Scientist: The target is the large ribosomal subunit protein uL22 from Bacteria division TA06.

Target sequence: MEARAVSRFVRVSPRKARAVVDLIRGKDVSEALTVLKFLRRRAGKFVEKVVKSAASNAIDIAGKNKLDMDRLYIKEARVDEGARMKRFRPRAYGRASMIRHRTSHITVVVEEKKA

Starting minibinder: GEEEEEEEELEEDREELLEMMLELIEAYRRGGISAEELMSYMRILYKRYREDAEDAEAAAAAAHQ

Here is the predicted structure of the unmutated complex.
């Protein structure tokens, strides 16, 4: 059984998000969540939310008491490029400037372990 | 221009990778992850760090053209 979650237009660059998903790809969900808690970067927090959502979706599909989170692993984790977003940045002397930031679409697929 | 923007973004991404490496080292020192886990994570992050450095060099070269 497998389930997925997607978070679209996340305000983190694809390169930063890809570094995080590379750390967790193939790990048990519980192991992935452990390492994500140690990452204080925004990318880690965004990826953590998607992992939790995918795990929740799997449990919902299986039904109450049918699937334990410990039985899930991360089958797929990928980042696709989203649109760039404009954002004001405050500067000294009351001035502001506009910067562009990339966004990301984060996908996590979890699957029940066979053994 | 856009080339300079990409170069700055790539350097920012490399700095983030270094910060992530430091955070994982700290997790290991606190006993939150094993030495084996740390080595696996460092290998993954170092590979991306090298790839981003190569991309930054290419972007800098393109900005001269």
């Amino acid at each position: 059984m497998e389930a997925r979650a997607v978070s679209r237009f996340v305000r983190v660059s694809p390169r930063k998000a890809r570094a995080v998903v590379d750390l967790i790809r193939g790990k048990d969900v519980s192991e992935a969540l452990t390492v994500l808690k140690f990452l204080r970067r925004r990318a880690g927090k965004f990826v953590e939310k998607v992992v939790k959502s995918a795990a929740s979706n799997a449990i919902d599909i299986a039904g109450k008491n049918k699937l334990d989170m410990d039985r899930l692993y991360i089958k797929e984790a990928r980042v696709d490029e989203g649109a760039r977003m404009k954002r004001f940045r405050p500067r000294a002397y009351g001035r502001a400037s506009m910067i562009r930031h990339r966004t990301s679409h984060i996908t996590v697929v979890v699957e029940e372990k066979k053994a | 221009g856009e080339e300079e923007e990409e170069e700055e973004e790539l350097e920012e991404d490399r700095e983030e990778l270094l910060e992530m490496m430091l955070e994982l080292i700290e997790a290991y020192r606190r006993g939150g992850i094993s030495a084996e886990e740390l080595m696996s994570y460092m290998r993954i992050l170092y590979k991306r760090y090298r790839e981003d450095a190569e991309d930054a060099e290419a972007a800098a070269a393109a900005a001269h053209q």

All structures and binding effects here are computed, not measured. What does M20Q/E23L/R48E do to the binder in the first round?

Colleague: It is predicted to bind far worse, with no reliable pose. On the binder's first helix, M20 lies against target V20 and L39, while E23 hydrogen-bonds to the target's R40 backbone and pairs with its R41. On the second helix, R48 pairs with target D22. The mutations make a hydrophobic contact polar, remove an acid and reverse a charge, so any could be responsible.

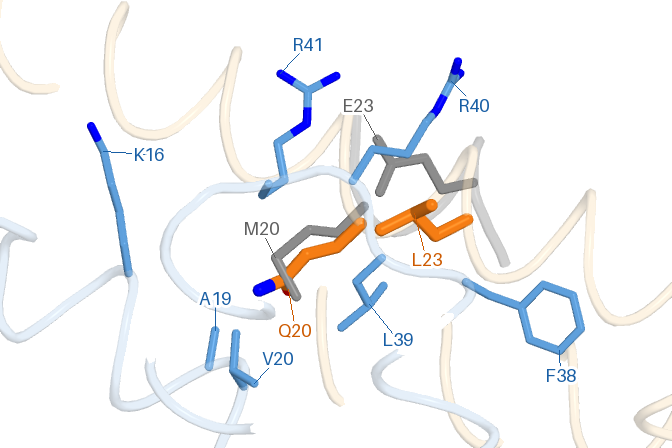
M20Q/E23L overlaid on the earlier pose near target V20, L39, R40 and R41, with old side chains gray, new ones orange and target residues blue. In every panel, a dashed line is a polar contact in that particular model; the text goes by what most predictions agree on, which may be fewer bonds.

Scientist: What about E9R/G32M/I44K?

Colleague: Predicted binding is about the same, so the starting design stays. R9 replaces a salt bridge to target R102 with a like-charge encounter. M32, in the binder's loop, gains packing against target F38, and K44 still touches target L23 but leaves D22. Gains and losses may cancel.

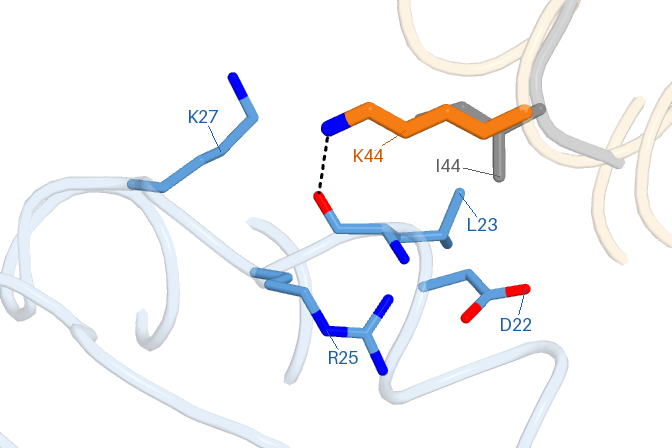
I44K beside target D22, L23 and K27.

Scientist: How does L17F/I33F fare?

Colleague: The calculation disfavors it and finds no dependable pose. Binder L17 only grazes target A19, and I33, in the loop, rests on target F38. Both replacements stay hydrophobic, so the rings may be the wrong shape, though the contacts don't settle that.

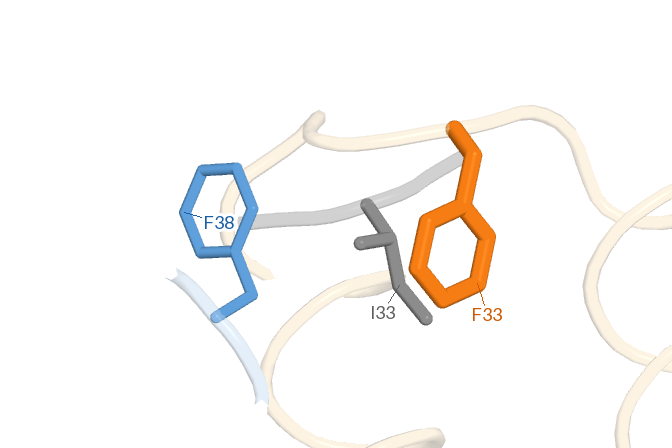
I33F beside target F38.

Scientist: Next is E16Y/I44K/R48T.

Colleague: The modelled interface deteriorates sharply, leaving no trustworthy placement. Binder E16 lies against target K16 and R41, where an acid suits the positive surroundings. Threonine at 48 is probably too short to cover target R18 and A19, and cannot form arginine's salt bridge to D22. I44K was tolerated in round two, which casts more suspicion on the other mutations.

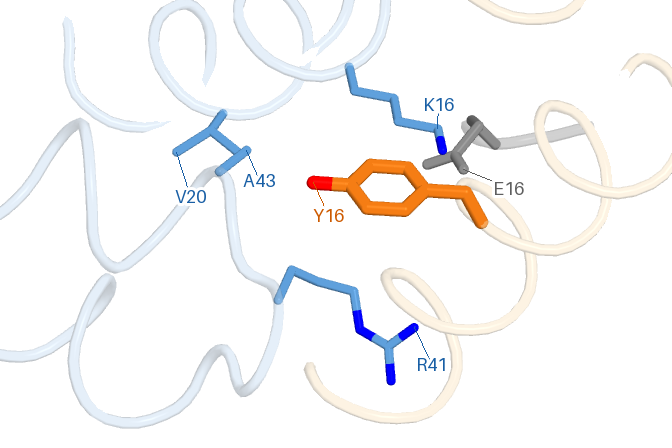
E16Y among target K16, V20, R41 and A43.

Scientist: And E9P/I33L/R48E?

Colleague: That is far inferior by the score, and its pose is uncertain. Proline removes the salt bridge to target R102 and tends to disrupt a helix. Leucine reshapes the contact with target F38, and E48 would put an acid beside target D22. Both variants with R48E fare badly, but neither isolates it.

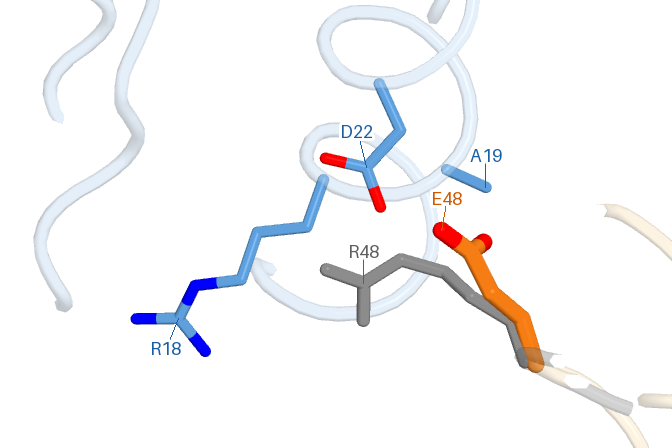
R48E overlaid on the earlier pose near target R18, A19 and D22.

Scientist: What happens with M20Y/E23Y/L45V?

Colleague: It is computed to be strongly unfavorable, without a convincing pose. Tyrosines replace both the flexible methionine on target V20 and L39 and the acid that pairs with target R41. Valine shortens the side chain resting on target L23. Crowding on one helix and looser packing on the other are plausible causes.

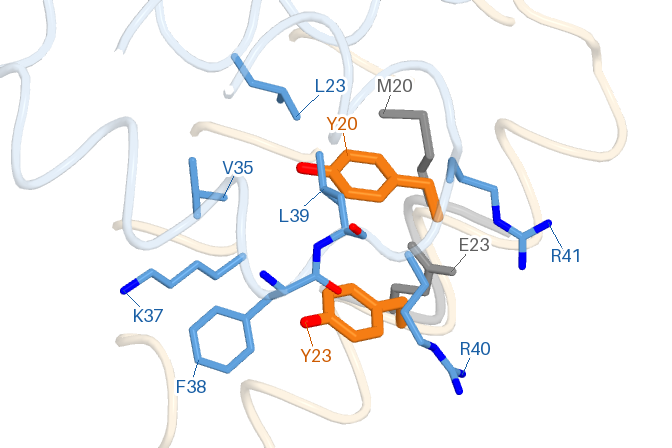
M20Y/E23Y overlaid on the earlier pose near target F38, L39, R40 and R41.

Scientist: Round seven is E23D/L24Y/R48Y.

Colleague: This one is predicted to bind better and becomes the best design so far. D23 keeps the hydrogen bond to the target's R40 backbone and the salt bridge to R41. Where binder L24 touched just target L39, Y24 spreads across L23, V35, F38 and L39 and hydrogen-bonds to the V35 backbone. Y48 still covers target R18 and A19, exchanging the D22 salt bridge for packing and a hydrogen bond. Tyrosine's broad ring and polar tip seem to suit both sites, although the three mutations share the credit.

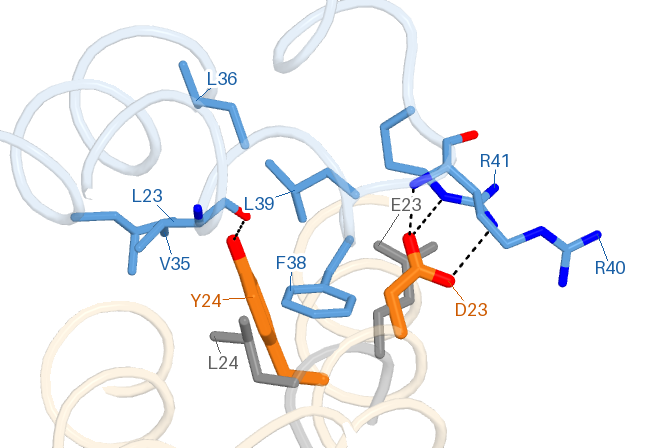
E23D/L24Y beside target L23, V35, F38, L39, R40 and R41.

Scientist: Starting from that design, what does E19D/Y24K do?

Colleague: The calculation heavily disfavors it, and no pose is reliable. Lysine removes the ring from the hydrophobic patch around target V35 and L39, bringing a charge that would be costly to bury. Aspartate shortens the binder's reach from position 19 to target R41. I suspect the lysine more, but that is an inference.

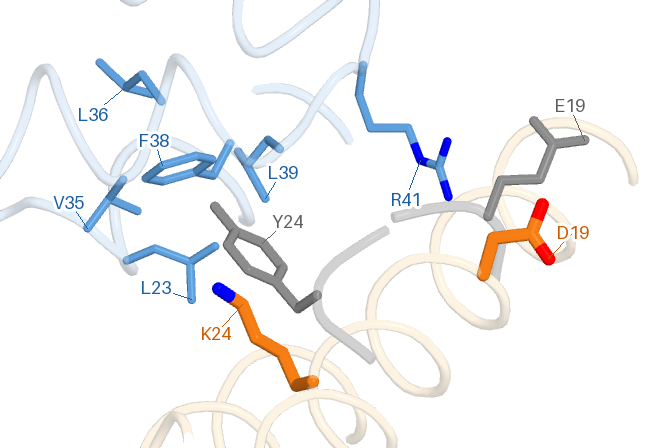
E19D/Y24K near target V35, F38, L39 and R41.

Scientist: How about E19R/M20Y/D23E?

Colleague: Predicted binding is far worse, with the placement in doubt. R19 would face target R41 with a like charge instead of a salt bridge. Y20 puts a rigid ring where methionine fits among target K16, V20, L39 and R41. D23E merely restores the starting residue, so it seems the least likely cause.

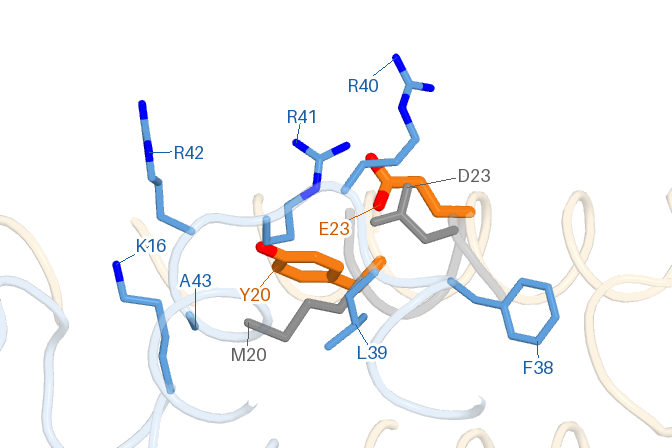
M20Y/D23E overlaid on the earlier pose near target K16, L39, R40 and R41.

Scientist: What comes of E8Y/L10H/M20Q?

Colleague: The modelled interface deteriorates badly and has no dependable pose. Y8 gives up the salt bridge that binder E8 makes to target R89, while L10 had hardly any contact with target R15 to lose. Glutamine is close to methionine in size, but its polar amide probably suits target V20 and L39 poorly.

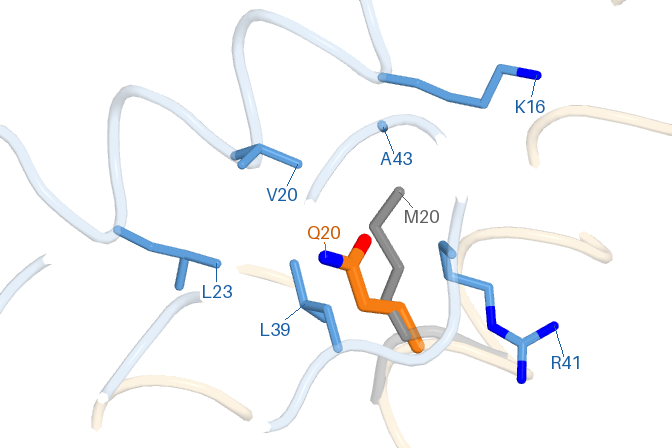
M20Q overlaid on the earlier pose near target K16, V20, L39 and R41.

Scientist: Then there is E9F/E19L/D52A.

Colleague: It is far superior by the score and is now the best design so far. F9 trades a salt bridge and backbone hydrogen bond with target R102 for packing on R100. L19 and A52 lose their salt bridges but stay against target R41 and R15, respectively. Elsewhere, binder D13 gains a salt bridge to target R15, and binder L17 packs against that arginine too.

Scientist: Why would losing salt bridges help?

Colleague: Exposed salt bridges often contribute little because water competes for the charges, and arginine also offers a long stem for hydrophobic packing. Leucine and alanine favor helices as well. Those are possible reasons, and no single mutation can be credited.

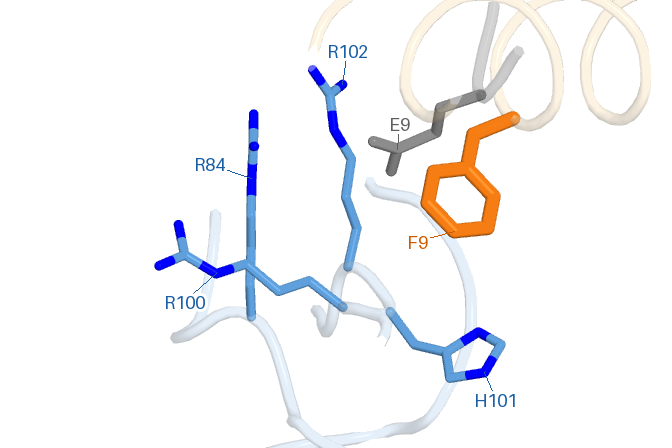
E9F near target R100, H101 and R102.

Scientist: With those carried forward, what about M20F/K47D?

Colleague: The pair is computed to be very unfavorable, and the pose becomes unreliable. Binder K47 only brushes target D22, but an aspartate there could repel it. Phenylalanine preserves the hydrophobic character of position 20, so shape may matter against target V20 and L39. Every replacement of M20 so far accompanies a large predicted loss, though always alongside other mutations.

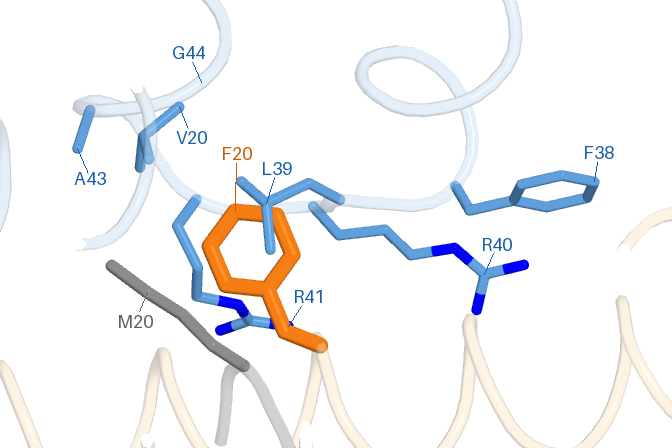
M20F overlaid on the earlier pose near target V20, L39 and R41.

Scientist: What does F9L/D13E give?

Colleague: It is predicted to bind far better, making it the best design so far. L9 packs against target I99 and H101, whereas F9 lay on R100. E13 keeps the hydrogen bond to target S13 and the salt bridge to R15. It loses the salt bridge to K16 but now packs along S13 and R15 as well as K16. Binder E12 also gains a salt bridge to target R89. Leucine may fit the target's strand more closely, and the longer acid may fill its site more fully.

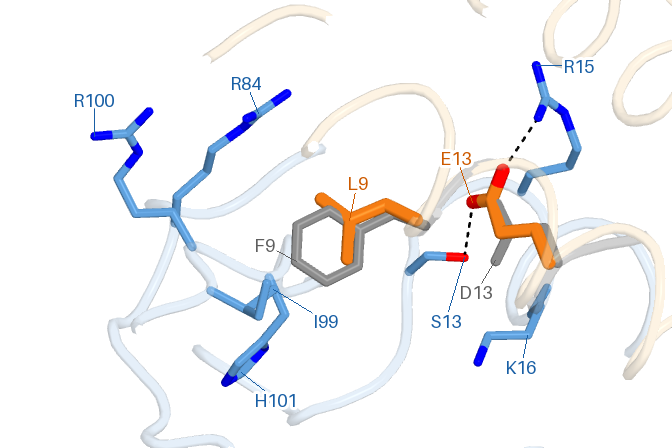
F9L/D13E near target S13, R15, K16, I99, R100 and H101.

Scientist: And E6L/D23N on that background?

Colleague: The score is essentially unchanged, so neither mutation is kept. L6 loses the salt bridges to target R84 and R102 and finds no lasting contact. N23 gives up the one to target R41 but hydrogen-bonds to R40 and the L39 backbone, while binder E16 switches its salt bridge from target K16 to R41. Hydrogen bonding at position 23 may therefore suffice when another acid can meet R41.

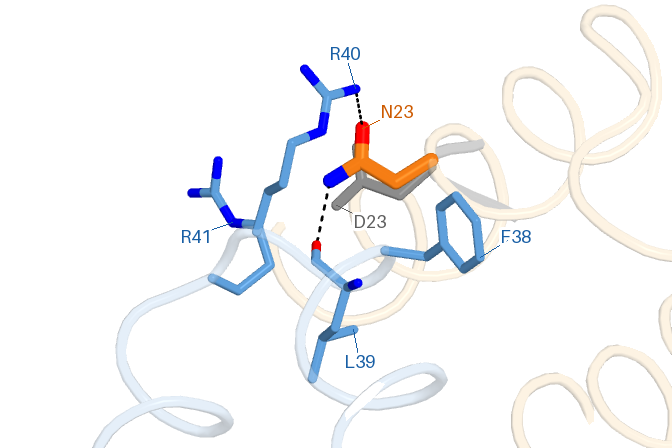
D23N near target L39, R40 and R41, with the old binder overlaid on the new pose.

Scientist: How does L10K/E12Y/K47I turn out?

Colleague: It is strongly disfavored by the calculation, which yields no credible pose. Y12 removes the salt bridge to target R89, and K10 adds positive charge near target R15. Binder positions 10 and 47 had only glancing contacts, so the old interface doesn't fully explain so large a loss.

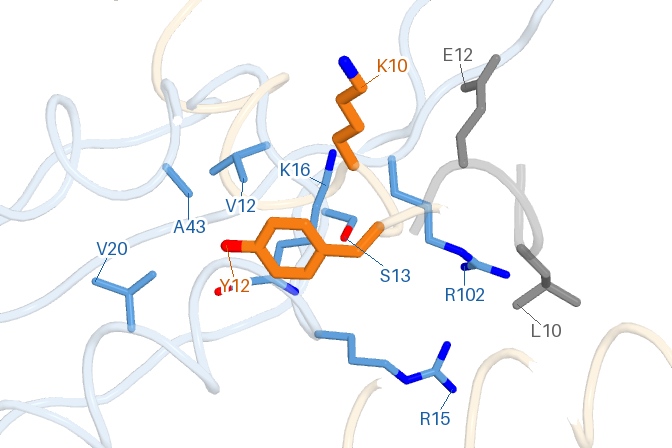
L10K/E12Y overlaid on the earlier pose near target S13, R15, K16 and R102.

Scientist: Next comes E16L/Y41F/A52L.

Colleague: By the score it is far inferior, with no settled placement. L16 cannot make glutamate's salt bridge to target K16. F41 keeps the ring that lies on target L23 and V35 but drops the hydroxyl, and L52 adds bulk where alanine sits against target R15. After round eleven, this suggests that trading an acid for a hydrophobic residue depends on the site.

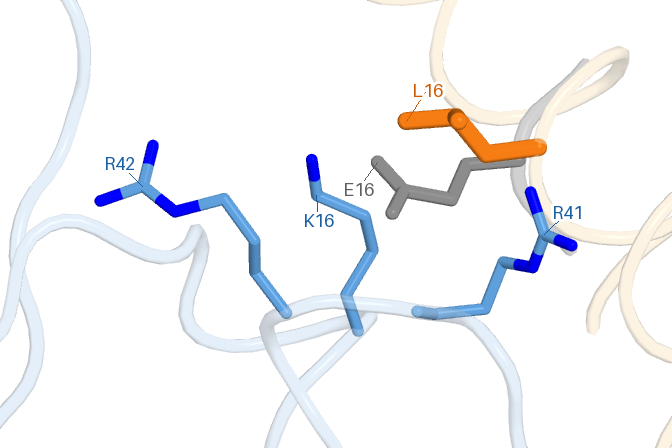
E16L overlaid on the earlier pose near target K16, R41 and R42.

Scientist: What about E6Y/D55Q?

Colleague: That is predicted to bind worse. Y6 makes no persistent contact in place of the salt bridges to target R84 and R102. Q55 retains a hydrogen bond to target R15 but no charge pairing, and binder E12 loses its salt bridge to target R89. Since losing E6 was tolerated in round fourteen, D55Q or the tyrosine itself may be the cost.

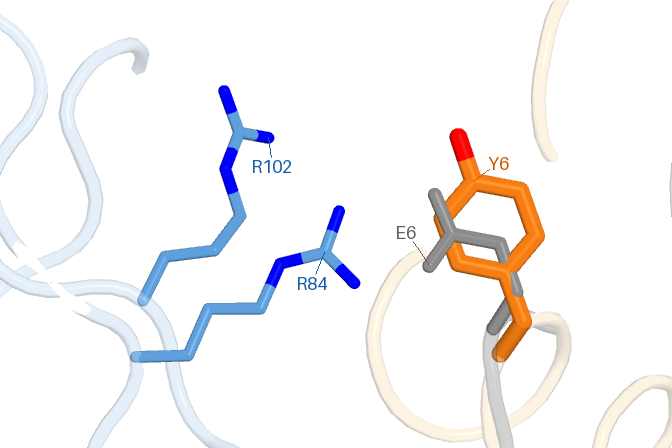
E6Y near target R84 and R102.

Scientist: And E16W/D23E/G32Y?

Colleague: The modelled interface deteriorates. W16 stays against target K16 and R41 and reaches A43, but loses the K16 salt bridge. E23 keeps its bonds to target R40 and R41 while leaving L39, and Y32 settles on target F38. Elsewhere, binder L9 loses target I99 and binder E12 loses target R89. The added aromatic packing apparently fails to repay these losses.

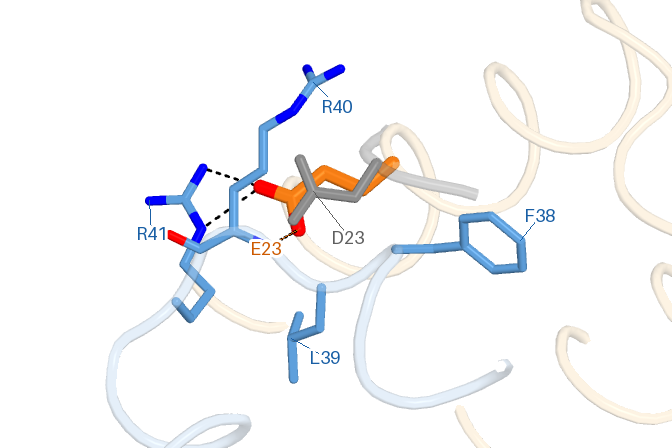
D23E beside target F38, L39, R40 and R41.

Scientist: Which design is best overall?

Colleague: The one from round thirteen, which carries E9L/D13E/E19L/E23D/L24Y/R48Y/D52A relative to the start. It is predicted to bind far better than the starting design, with a confidently modelled interface.

Final sequence: GEEEEEEELLEEEREELLLMMLDYIEAYRRGGISAEELMSYMRILYKYYREAAEDAEAAAAAAHQ

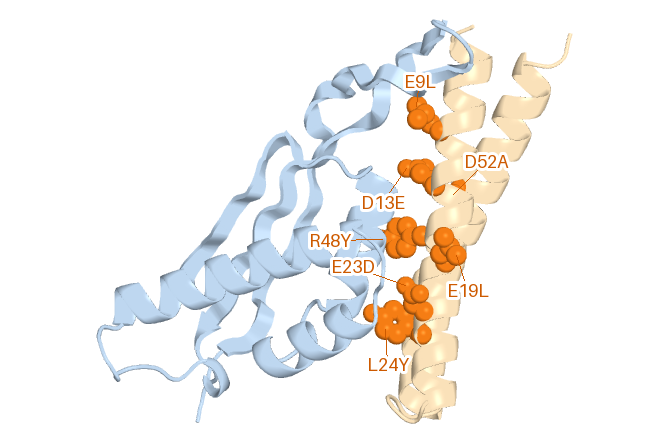
The final complex, with the target pale blue, the binder pale orange and side chains that differ from the start as orange spheres.

Scientist: So what does this target want from a binder?

Colleague: The predictions favor a hydrophobic center with well-placed acids around it. Binder M20, Y24, I33, Y41 and L45 cover the patch formed by target V20, L23, V35, F38 and L39. Tyrosines at 24 and 48 combine packing with hydrogen bonds, to the target's V35 backbone and D22, respectively. Leucine is favored at 9 against target I99 and H101, and at 19 along target R41, with a small alanine at 52 against target R15.

Around that center, the predictions favor binder E13 and D55 facing target R15, E16 facing target K16, and E8 and E12 facing target R89. Position 23 suits a short hydrogen-bonding side chain, aspartate or asparagine, beside target R40.

The disfavored variants suggest avoiding rings or glutamine at 20, lysine at 24, an acid or a short side chain at 48, and hydrophobic replacements at 16 or 23. Because every round combines mutations, these preferences remain inferences from the predictions.